# A nanobody against a Pseudomonas lytic transglycosylase

The target is a bifunctional lytic transglycosylase/amino acid ABC transporter substrate-binding protein from Pseudomonas, possibly a single domain of it. The binder is a 119-residue nanobody, and both chains are numbered sequentially.

Target: MQHNGRIVLSMILGALLATGTSHASSEAPVRIGFLEFPPFSYLDAQQQPQGSMLAFAKRLAEQAGLSVELTPYPPARLYHNLATGTTELTLGATGNPAISAHVLTGKEVIGWIDLRLYFRTGQAAPQLPQDLRGKRLLLIHGFTYWAPEARQLLDDPSLQLRLSKAHGHLAAIELLQRERSDYLLAYQPPVEEALAHSGQPALQGLTLHSLPVSLLLSRHSPRADELLARLEHAYSELKASGELQQWRQRMHLRTEQQASD

Starting nanobody: QVQLVESGGGLVQAGGSLRLSCAASGSISSNDTMGWYRQAPGKQRELVATIIFLVPLGYADSVKGRFTISRDNAKNTVYLQMNSLKPEDTAVYYCRHRYDGDEEITQYWGQGTQVTVSS

Co-folded model of the target and the binder:
Amino acid sequence: MQHNGRIVLSMILGALLATGTSHASSEAPVRIGFLEFPPFSYLDAQQQPQGSMLAFAKRLAEQAGLSVELTPYPPARLYHNLATGTTELTLGATGNPAISAHVLTGKEVIGWIDLRLYFRTGQAAPQLPQDLRGKRLLLIHGFTYWAPEARQLLDDPSLQLRLSKAHGHLAAIELLQRERSDYLLAYQPPVEEALAHSGQPALQGLTLHSLPVSLLLSRHSPRADELLARLEHAYSELKASGELQQWRQRMHLRTEQQASD
Amino acid sequence: QVQLVESGGGLVQAGGSLRLSCAASGSISSNDTMGWYRQAPGKQRELVATIIFLVPLGYADSVKGRFTISRDNAKNTVYLQMNSLKPEDTAVYYCRHRYDGDEEITQYWGQGTQVTVSS
């Protein structure tokens, strides 16, 4: 085939490669799953996927020549869907035992997020686990709290925790500030987002676990290795150009691990 | 109100396998945490495994790689597949259900099923 304005473009050269123009138009979009985790990922009032992490994921896919399909899930459903291949990709915390055998993990740590035990300002930080014995502990509805330090509290019946839940981070903060709970177990980014937009008083917290965030590709996707390789190459290109640093600033993610308290 | 009925315990030789079942009655949410605990004679009750929805949350170190927790939401039943059993696994096994209600989470326990592993 020749280059002369036909499909001709044949490939000839490079062609094969593809070649120019052959879009990946026959290539299905990458199925990306996410959970409600503002400001990184959420649905807006029009039910459209939004958030700085999703915007980064779209940019990364674009750099790799991929289109995306973004679908929200409750946390446990997202993990199940990664374990079956219904979801091919998420940008999420590593180390989750529900999915660790089912995913390929990207080499690059995009950033770190913290799981924290929050309490009202003016209280002494609790000594764990003994100071939680018999206390009220508020959880965010839908989260699985799979980190070992969380499981050590939630799965120990001898602590006699009085567990409750809130639907959303703002509601949880309001309940904690109104003394309807003694502690709140929650991730730092959505708590900070809710505090910044609510006018609620500041909270104190202990970091129980710092979680690295990476690309997580389901091993049950028949294209998992290819997708990971393409996305990692795209990541390295954004890093080399300086664009990655702009994205990290937009996401306000720590680039270094913080020691647990 | 939730009631939990464990079954599948018994006597087995070391290296053998058992599958425990915990059937739950009453209202169950997919967000409820279910788990298996065990209590050997003279010891405190200890965690074995936990699950939420269809997703295992964790295992005790002593059972990792040998035991598998799973859940059939349609049957409101949680399973513990126990392979490569050791005499140290001898205990009463209890199912725990943490009901995730509107504001307060309530805990329910089954009556237990005996597992005995002979050497």
């Amino acid at each position: 085939m020749q280059h002369n304005g036909r499909i001709v473009l044949s490939m000839i050269l490079g062609a094969l490669l593809a070649t120019g123009t052959s879009h990946a138009s026959s290539e299905a979009p990458v199925r990306i799953g996410f959970l409600e985790f503002p400001p990184f990922s959420y649905l807006d009032a029009q039910q459209q996927p939004q958030g700085s992490m999703l915007a980064f994921a779209k940019r990364l896919a674009e750099q790799a020549g991929l289109s995306v399909e973004l679908t929200p899930y409750p946390p446990a459903r997202l993990y199940h869907n990664l374990a079956t291949g219904t979801t091919e990709l998420t940008l999420g915390a590593t180390g989750n035992p529900a999915i660790s055998a089912h995913v390929l993990t990207g080499k690059e740590v995009i950033g770190w997020i913290d799981l924290r035990l929050y309490f009202r300002t003016g209280q002494a930080a609790p000594q764990l686990p003994q100071d939680l014995r018999g206390k009220r502990l508020l959880l965010i509805h839908g989260f699985t709290y799979w980190a070992p330090e969380a499981r050590q509290l939630l799965d120990d019946p001898s602590l006699q925790l009085r567990l409750s839940k809130a639907h959303g981070h703002l509601a949880a903060i309001e309940l904690l500030q109104r003394e309807r709970s003694d502690y709140l177990l929650a991730y730092q980014p959505p708590v900070e987002e809710a505090l910044a937009h609510s006018g609620q008083p500041a909270l104190q917290g202990l970091t129980l676990h710092s979680l690295p965030v990476s690309l997580l590709l389901s091993r049950h996707s028949p294209r998992a290795d290819e997708l990971l390789a393409r996305l990692e190459h795209a990541y390295s290109e954004l890093k080399a150009s300086g664009e990655l640093q702009q994205w990290r600033q937009r996401m306000h993610l720590r680039t270094e691990q913080q020691a647990s308290d | 109100q939730v009631q939990l009925v464990e079954s599948g315990g018994g006597l087995v030789q070391a290296g053998g396998s058992l599958r425990l079942s915990c059937a739950a009655s009453g209202s169950i949410s997919s967000n409820d945490t279910m788990g298996w605990y065990r209590q050997a004679p003279g010891k405190q009750r200890e965690l074995v495994a936990t699950i939420i929805f269809l997703v295992p949350l964790g295992y005790a170190d002593s059972v990792k790689g040998r035991f598998t927790i799973s859940r059939d939401n349609a049957k409101n039943t949680v399973y513990l597949q126990m392979n490569s059993l050791k005499p140290e696994d001898t205990a009463v096994y209890y199912c725990r259900h943490r009901y995730d209600g509107d504001e307060e989470i309530t805990q329910y326990w089954g009556q237990g099923t005996q597992v005995t592993v002979s050497s």

All structures and mutational effects described here are computed, not measured.

The nanobody's CDR2 is largely hydrophobic: F53, L54 and V55 lie against the target helix carrying A76, R77, Y79 and H80, while I52 and L57 meet target T144. CDR3 runs alongside a target strand, with backbone hydrogen bonds from I105 to L163 and from E103 to K165. Its D100 and R98 form salt bridges with target K165 and D155, respectively. Framework residues Y37, L47 and W109 cover target D155 and P157.

Each mutant is compared with the reference, the best design so far, which is initially this starting nanobody.

## P56K

P56K, in CDR2, is predicted to impair binding. The proline only grazes target A98, and the lysine mutant cannot be placed with confidence. Proline may help shape the loop, or a positive charge may be unwelcome here.

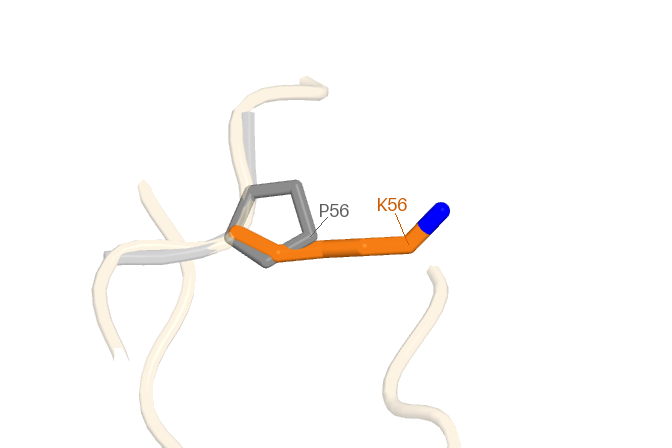
P56K is shown with no target residue close enough to draw; close-ups use gray for the old side chain, orange for the new and blue for the target. These views use one predicted model apiece and draw its polar contacts as dashes; a bond that most other predictions lack is treated as absent in the text.

## R96Y

With R96Y, at the base of CDR3, the nanobody is expected to be a weaker binder. The arginine lightly contacts target L154, D155 and P157, whereas the mutant has no reliable docking. A flexible, positive side chain plausibly suits the neighborhood of acidic D155 better than an aromatic ring.

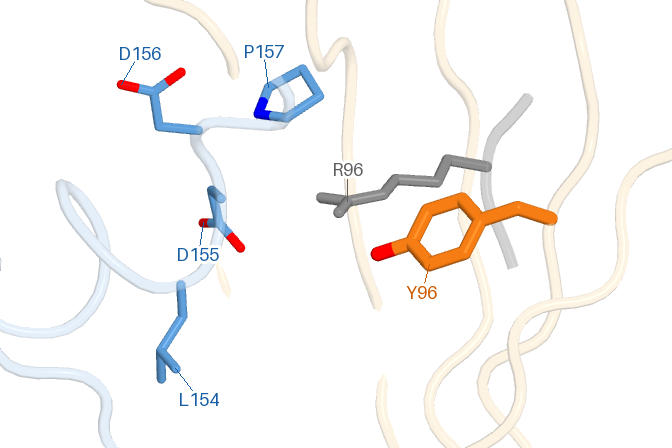
R96Y is shown with target L154, D155, D156 and P157.

## I105W

The CDR3 mutation I105W is predicted to weaken binding. Isoleucine rests against target L163 and S164 while its backbone pairs with L163. The mutant's placement is uncertain, but the bulky indole may disturb this close approach to the strand.

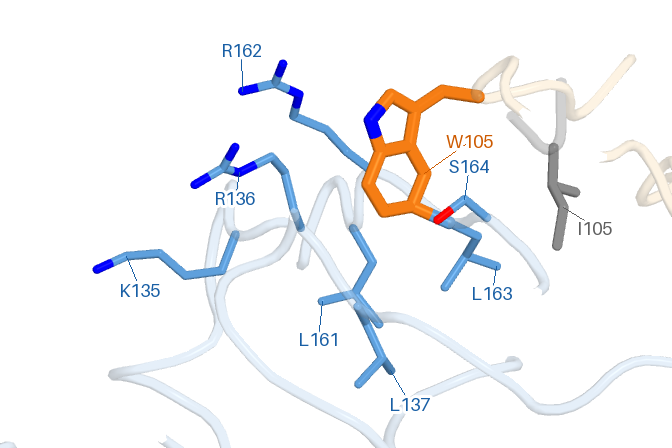
I105W is shown with nearby target residues, including R162, L163 and S164.

## G101F

Weaker binding is also predicted for G101F. This CDR3 glycine hydrogen-bonds through its backbone to target K165, and no dependable complex emerges with phenylalanine. The loop may need glycine's small size or its conformational freedom.

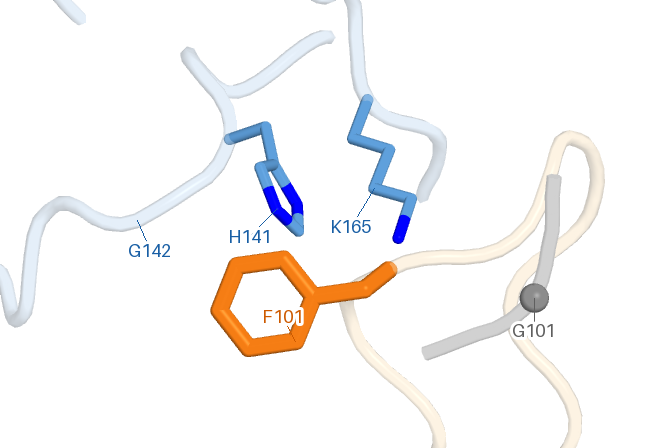
G101F is laid onto the reference pose, beside target H141, G142 and K165.

## N31Y

N31Y, in CDR1, is predicted to improve binding. Asparagine merely brushes target H141, whereas tyrosine lies against A76 and hydrogen-bonds to R77. Its longer reach appears to bring CDR1 into the interface. This mutant becomes the reference.

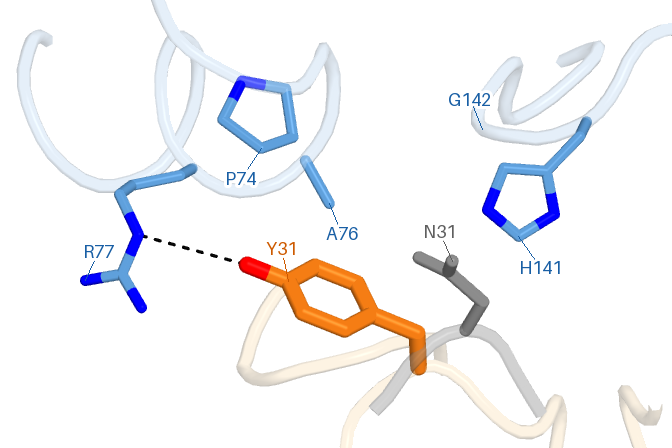
N31Y is shown with target P74, A76, R77, H141 and G142.

## R98K

The R98K mutant is expected to be a stronger binder, and the mutation is kept. In the current reference, this CDR3 arginine no longer forms its salt bridge with target D155. Both arginine and lysine hydrogen-bond to the backbone of target L154, contact L163 and sit near the like charge of R151. These unchanged contacts do not explain the gain.

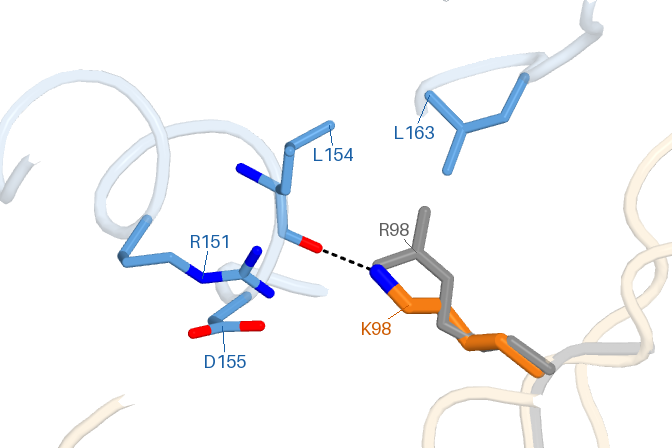
R98K is shown with target R151, L154, D155 and L163.

## L54F

L54F is predicted to impair binding severely. Either side chain at this CDR2 position lies against target H80, so the contacts offer no clear cause. The larger, flatter ring may fit less well.

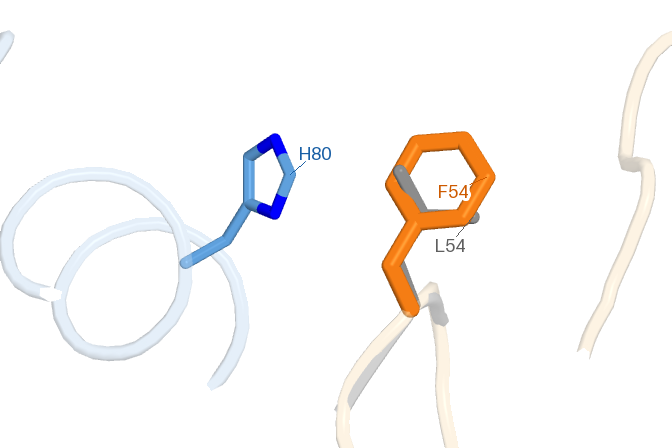
L54F is shown with target H80.

## K98L

Predicted binding improves with K98L, which is carried forward. Leucine gives up the hydrogen bond to target L154 and only skims L163, but it removes a positive charge from beside target R151. Relief of that repulsion seems to outweigh the lost contacts.

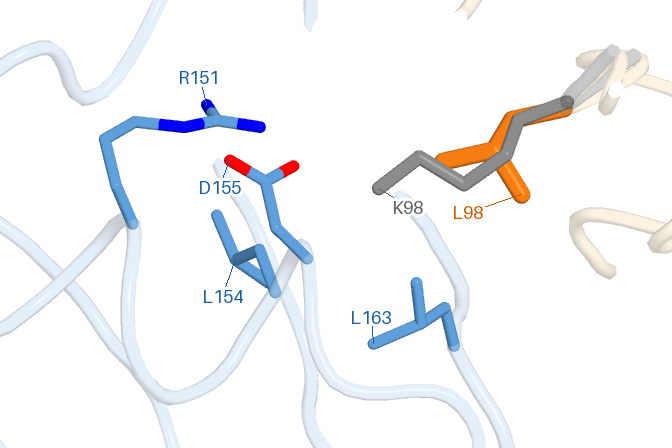
K98L is shown with target R151, L154, D155 and L163.

## G58N

G58N, in CDR2, yields what is expected to be a stronger binder. Glycine makes no lasting contact, while asparagine lies against target R151 and hydrogen-bonds to D155. A neutral amide is well suited to sit by these opposite charges without repelling either. The reference now includes N58.

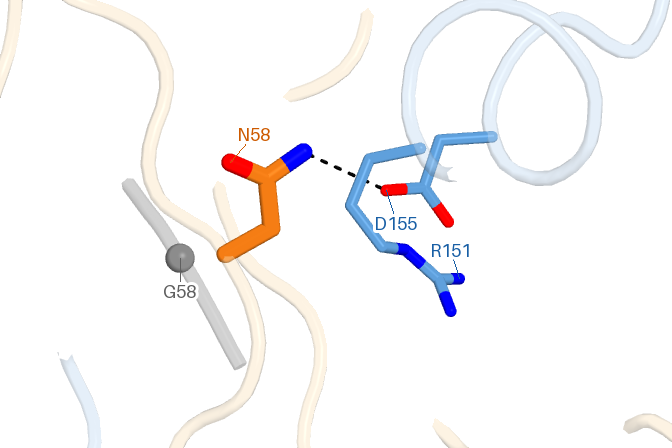
G58N is shown with target R151 and D155.

## S30D

S30D leaves predicted binding essentially unchanged. Neither serine nor aspartate at this CDR1 position engages the target consistently, so the added charge has no steady partner. The reference keeps serine.

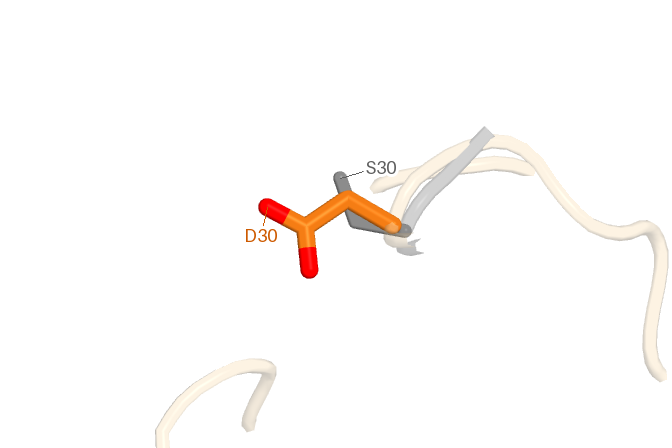
S30D is shown with no target residue close enough to draw.

## Y31I

Y31I is expected to make a much weaker binder. In the reference, tyrosine contacts target P74 and A76 and hydrogen-bonds to R77. Isoleucine holds none of these, and a new contact between binder T50 and target D155 does not compensate. Like the original asparagine, it probably lacks the necessary reach and ring surface.

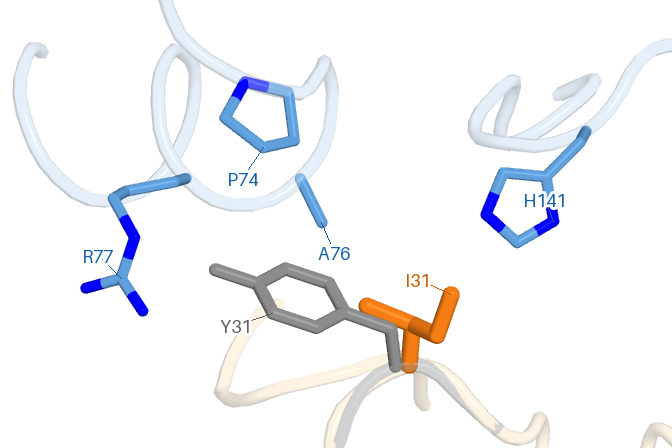
Y31I is shown with target P74, A76, R77 and H141.

## L57S

A large loss of binding is predicted for L57S, in CDR2. Leucine rests on target T144, whereas serine makes only a glancing contact with R151. The hydrogen bond from binder Y31 to target R77 also disappears, suggesting that leucine's hydrophobic bulk helps seat the nanobody as a whole.

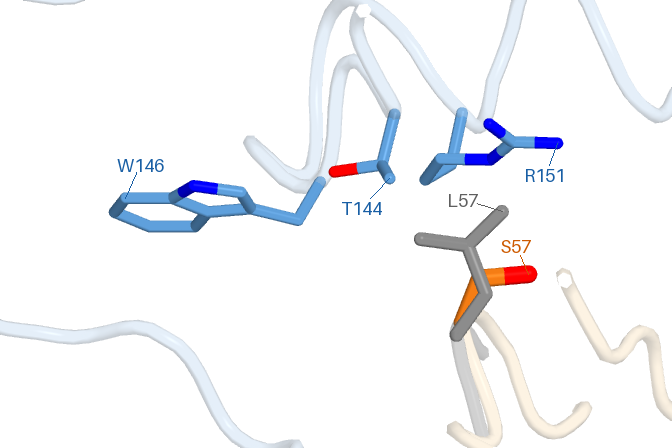
L57S is shown with target T144, W146 and R151.

## R96I

R96I is predicted to impair binding greatly. In the current reference, this CDR3 arginine hydrogen-bonds to the backbone of target L154. An isoleucine side chain cannot do so, and the mutant finds no convincing position. Together with R96Y, this suggests that a long, positive hydrogen-bond donor belongs here.

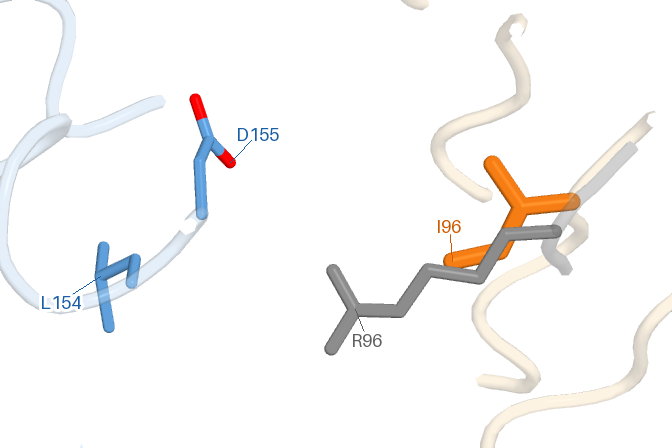
R96I is shown with target L154 and D155.

## S30D+F53G+Y99K

The combination S30D+F53G+Y99K is predicted to improve binding and becomes the reference. D30 now forms a salt bridge with target R77, while F53G removes CDR2 contacts with A76, R77 and H80. CDR3 position 99 has no steady contact before or after. Binder Y31 trades target A76 and R77 for H141 and G142, and binder G101 regains its backbone hydrogen bond to K165.

Removing the phenylalanine may let aspartate reach R77, which would explain why S30D alone was neutral. However, no single mutation can be credited with the gain.

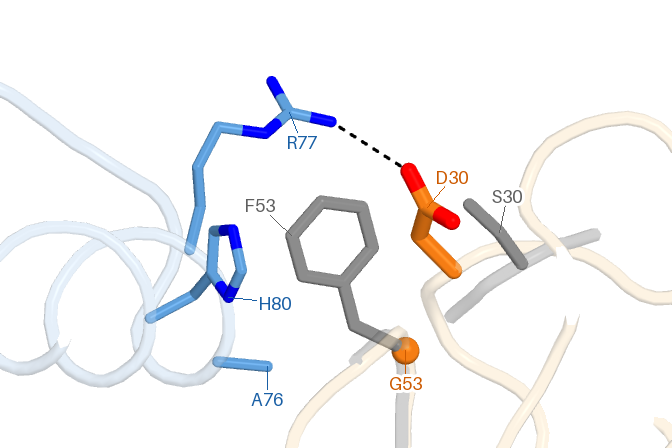
F53G and S30D are shown with target A76, R77 and H80.

## D30G+D100P+G101L

D30G+D100P+G101L is expected to be a far weaker binder, and its docking is unresolved. In the reference, D30 pairs with target R77, D100 forms a salt bridge with K165 and a hydrogen bond with H141, and the G101 backbone bonds to K165. The mutant loses both carboxylates and probably stiffens CDR3, but the individual effects cannot be separated.

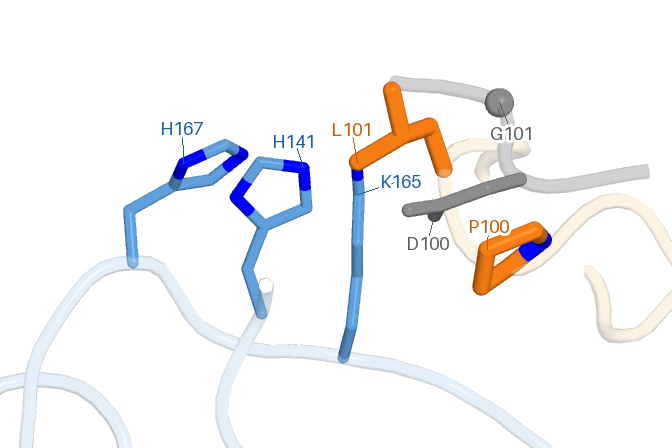
G101L and D100P are laid onto the reference pose, beside target H141, K165 and H167.

## The resulting design

The best design carries S30D+N31Y+F53G+G58N+R98L+Y99K. Its interface is modelled with confidence, and it is predicted to bind far better than the starting nanobody.

Final nanobody: QVQLVESGGGLVQAGGSLRLSCAASGSISDYDTMGWYRQAPGKQRELVATIIGLVPLNYADSVKGRFTISRDNAKNTVYLQMNSLKPEDTAVYYCRHLKDGDEEITQYWGQGTQVTVSS

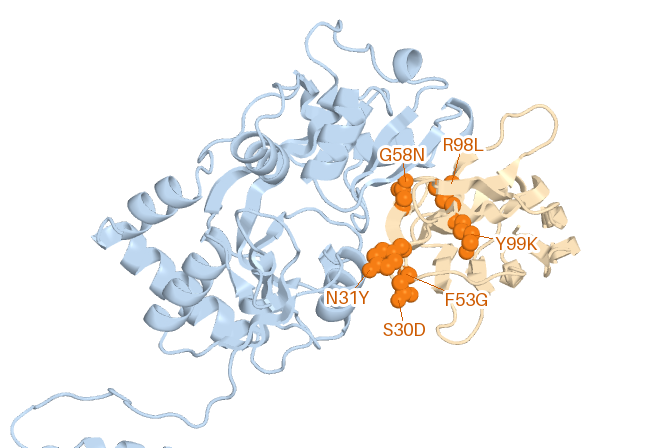
The final complex is shown with the target in pale blue, the binder in pale orange and the side chains that differ from the start as orange spheres.

## What this target wants

The predictions favor aliphatic CDR2 side chains, with L54 against target H80 and L57 against T144, W146 and R151. I52 and V55 extend this surface, and Y37, L47 and W109 cover target D155 and P157, though these five were not varied. In CDR1, tyrosine is preferred at 31, where it ends up against target P74, H141 and G142.

Around target R151, L154 and D155, the preferred binder residues are asparagine at 58, arginine at 96 and uncharged leucine at 98. CDR3 follows the target's L163–K165 strand, favoring glycine at 101 and isoleucine at 105. Aspartates at 30 and 100 complement target R77 and K165, although neither salt bridge was tested alone.

The predictions argue against aromatic replacements at 54, 96, 101 and 105, lysine in place of P56, a positive charge at 98, and shorter side chains at 31, 57 or 96.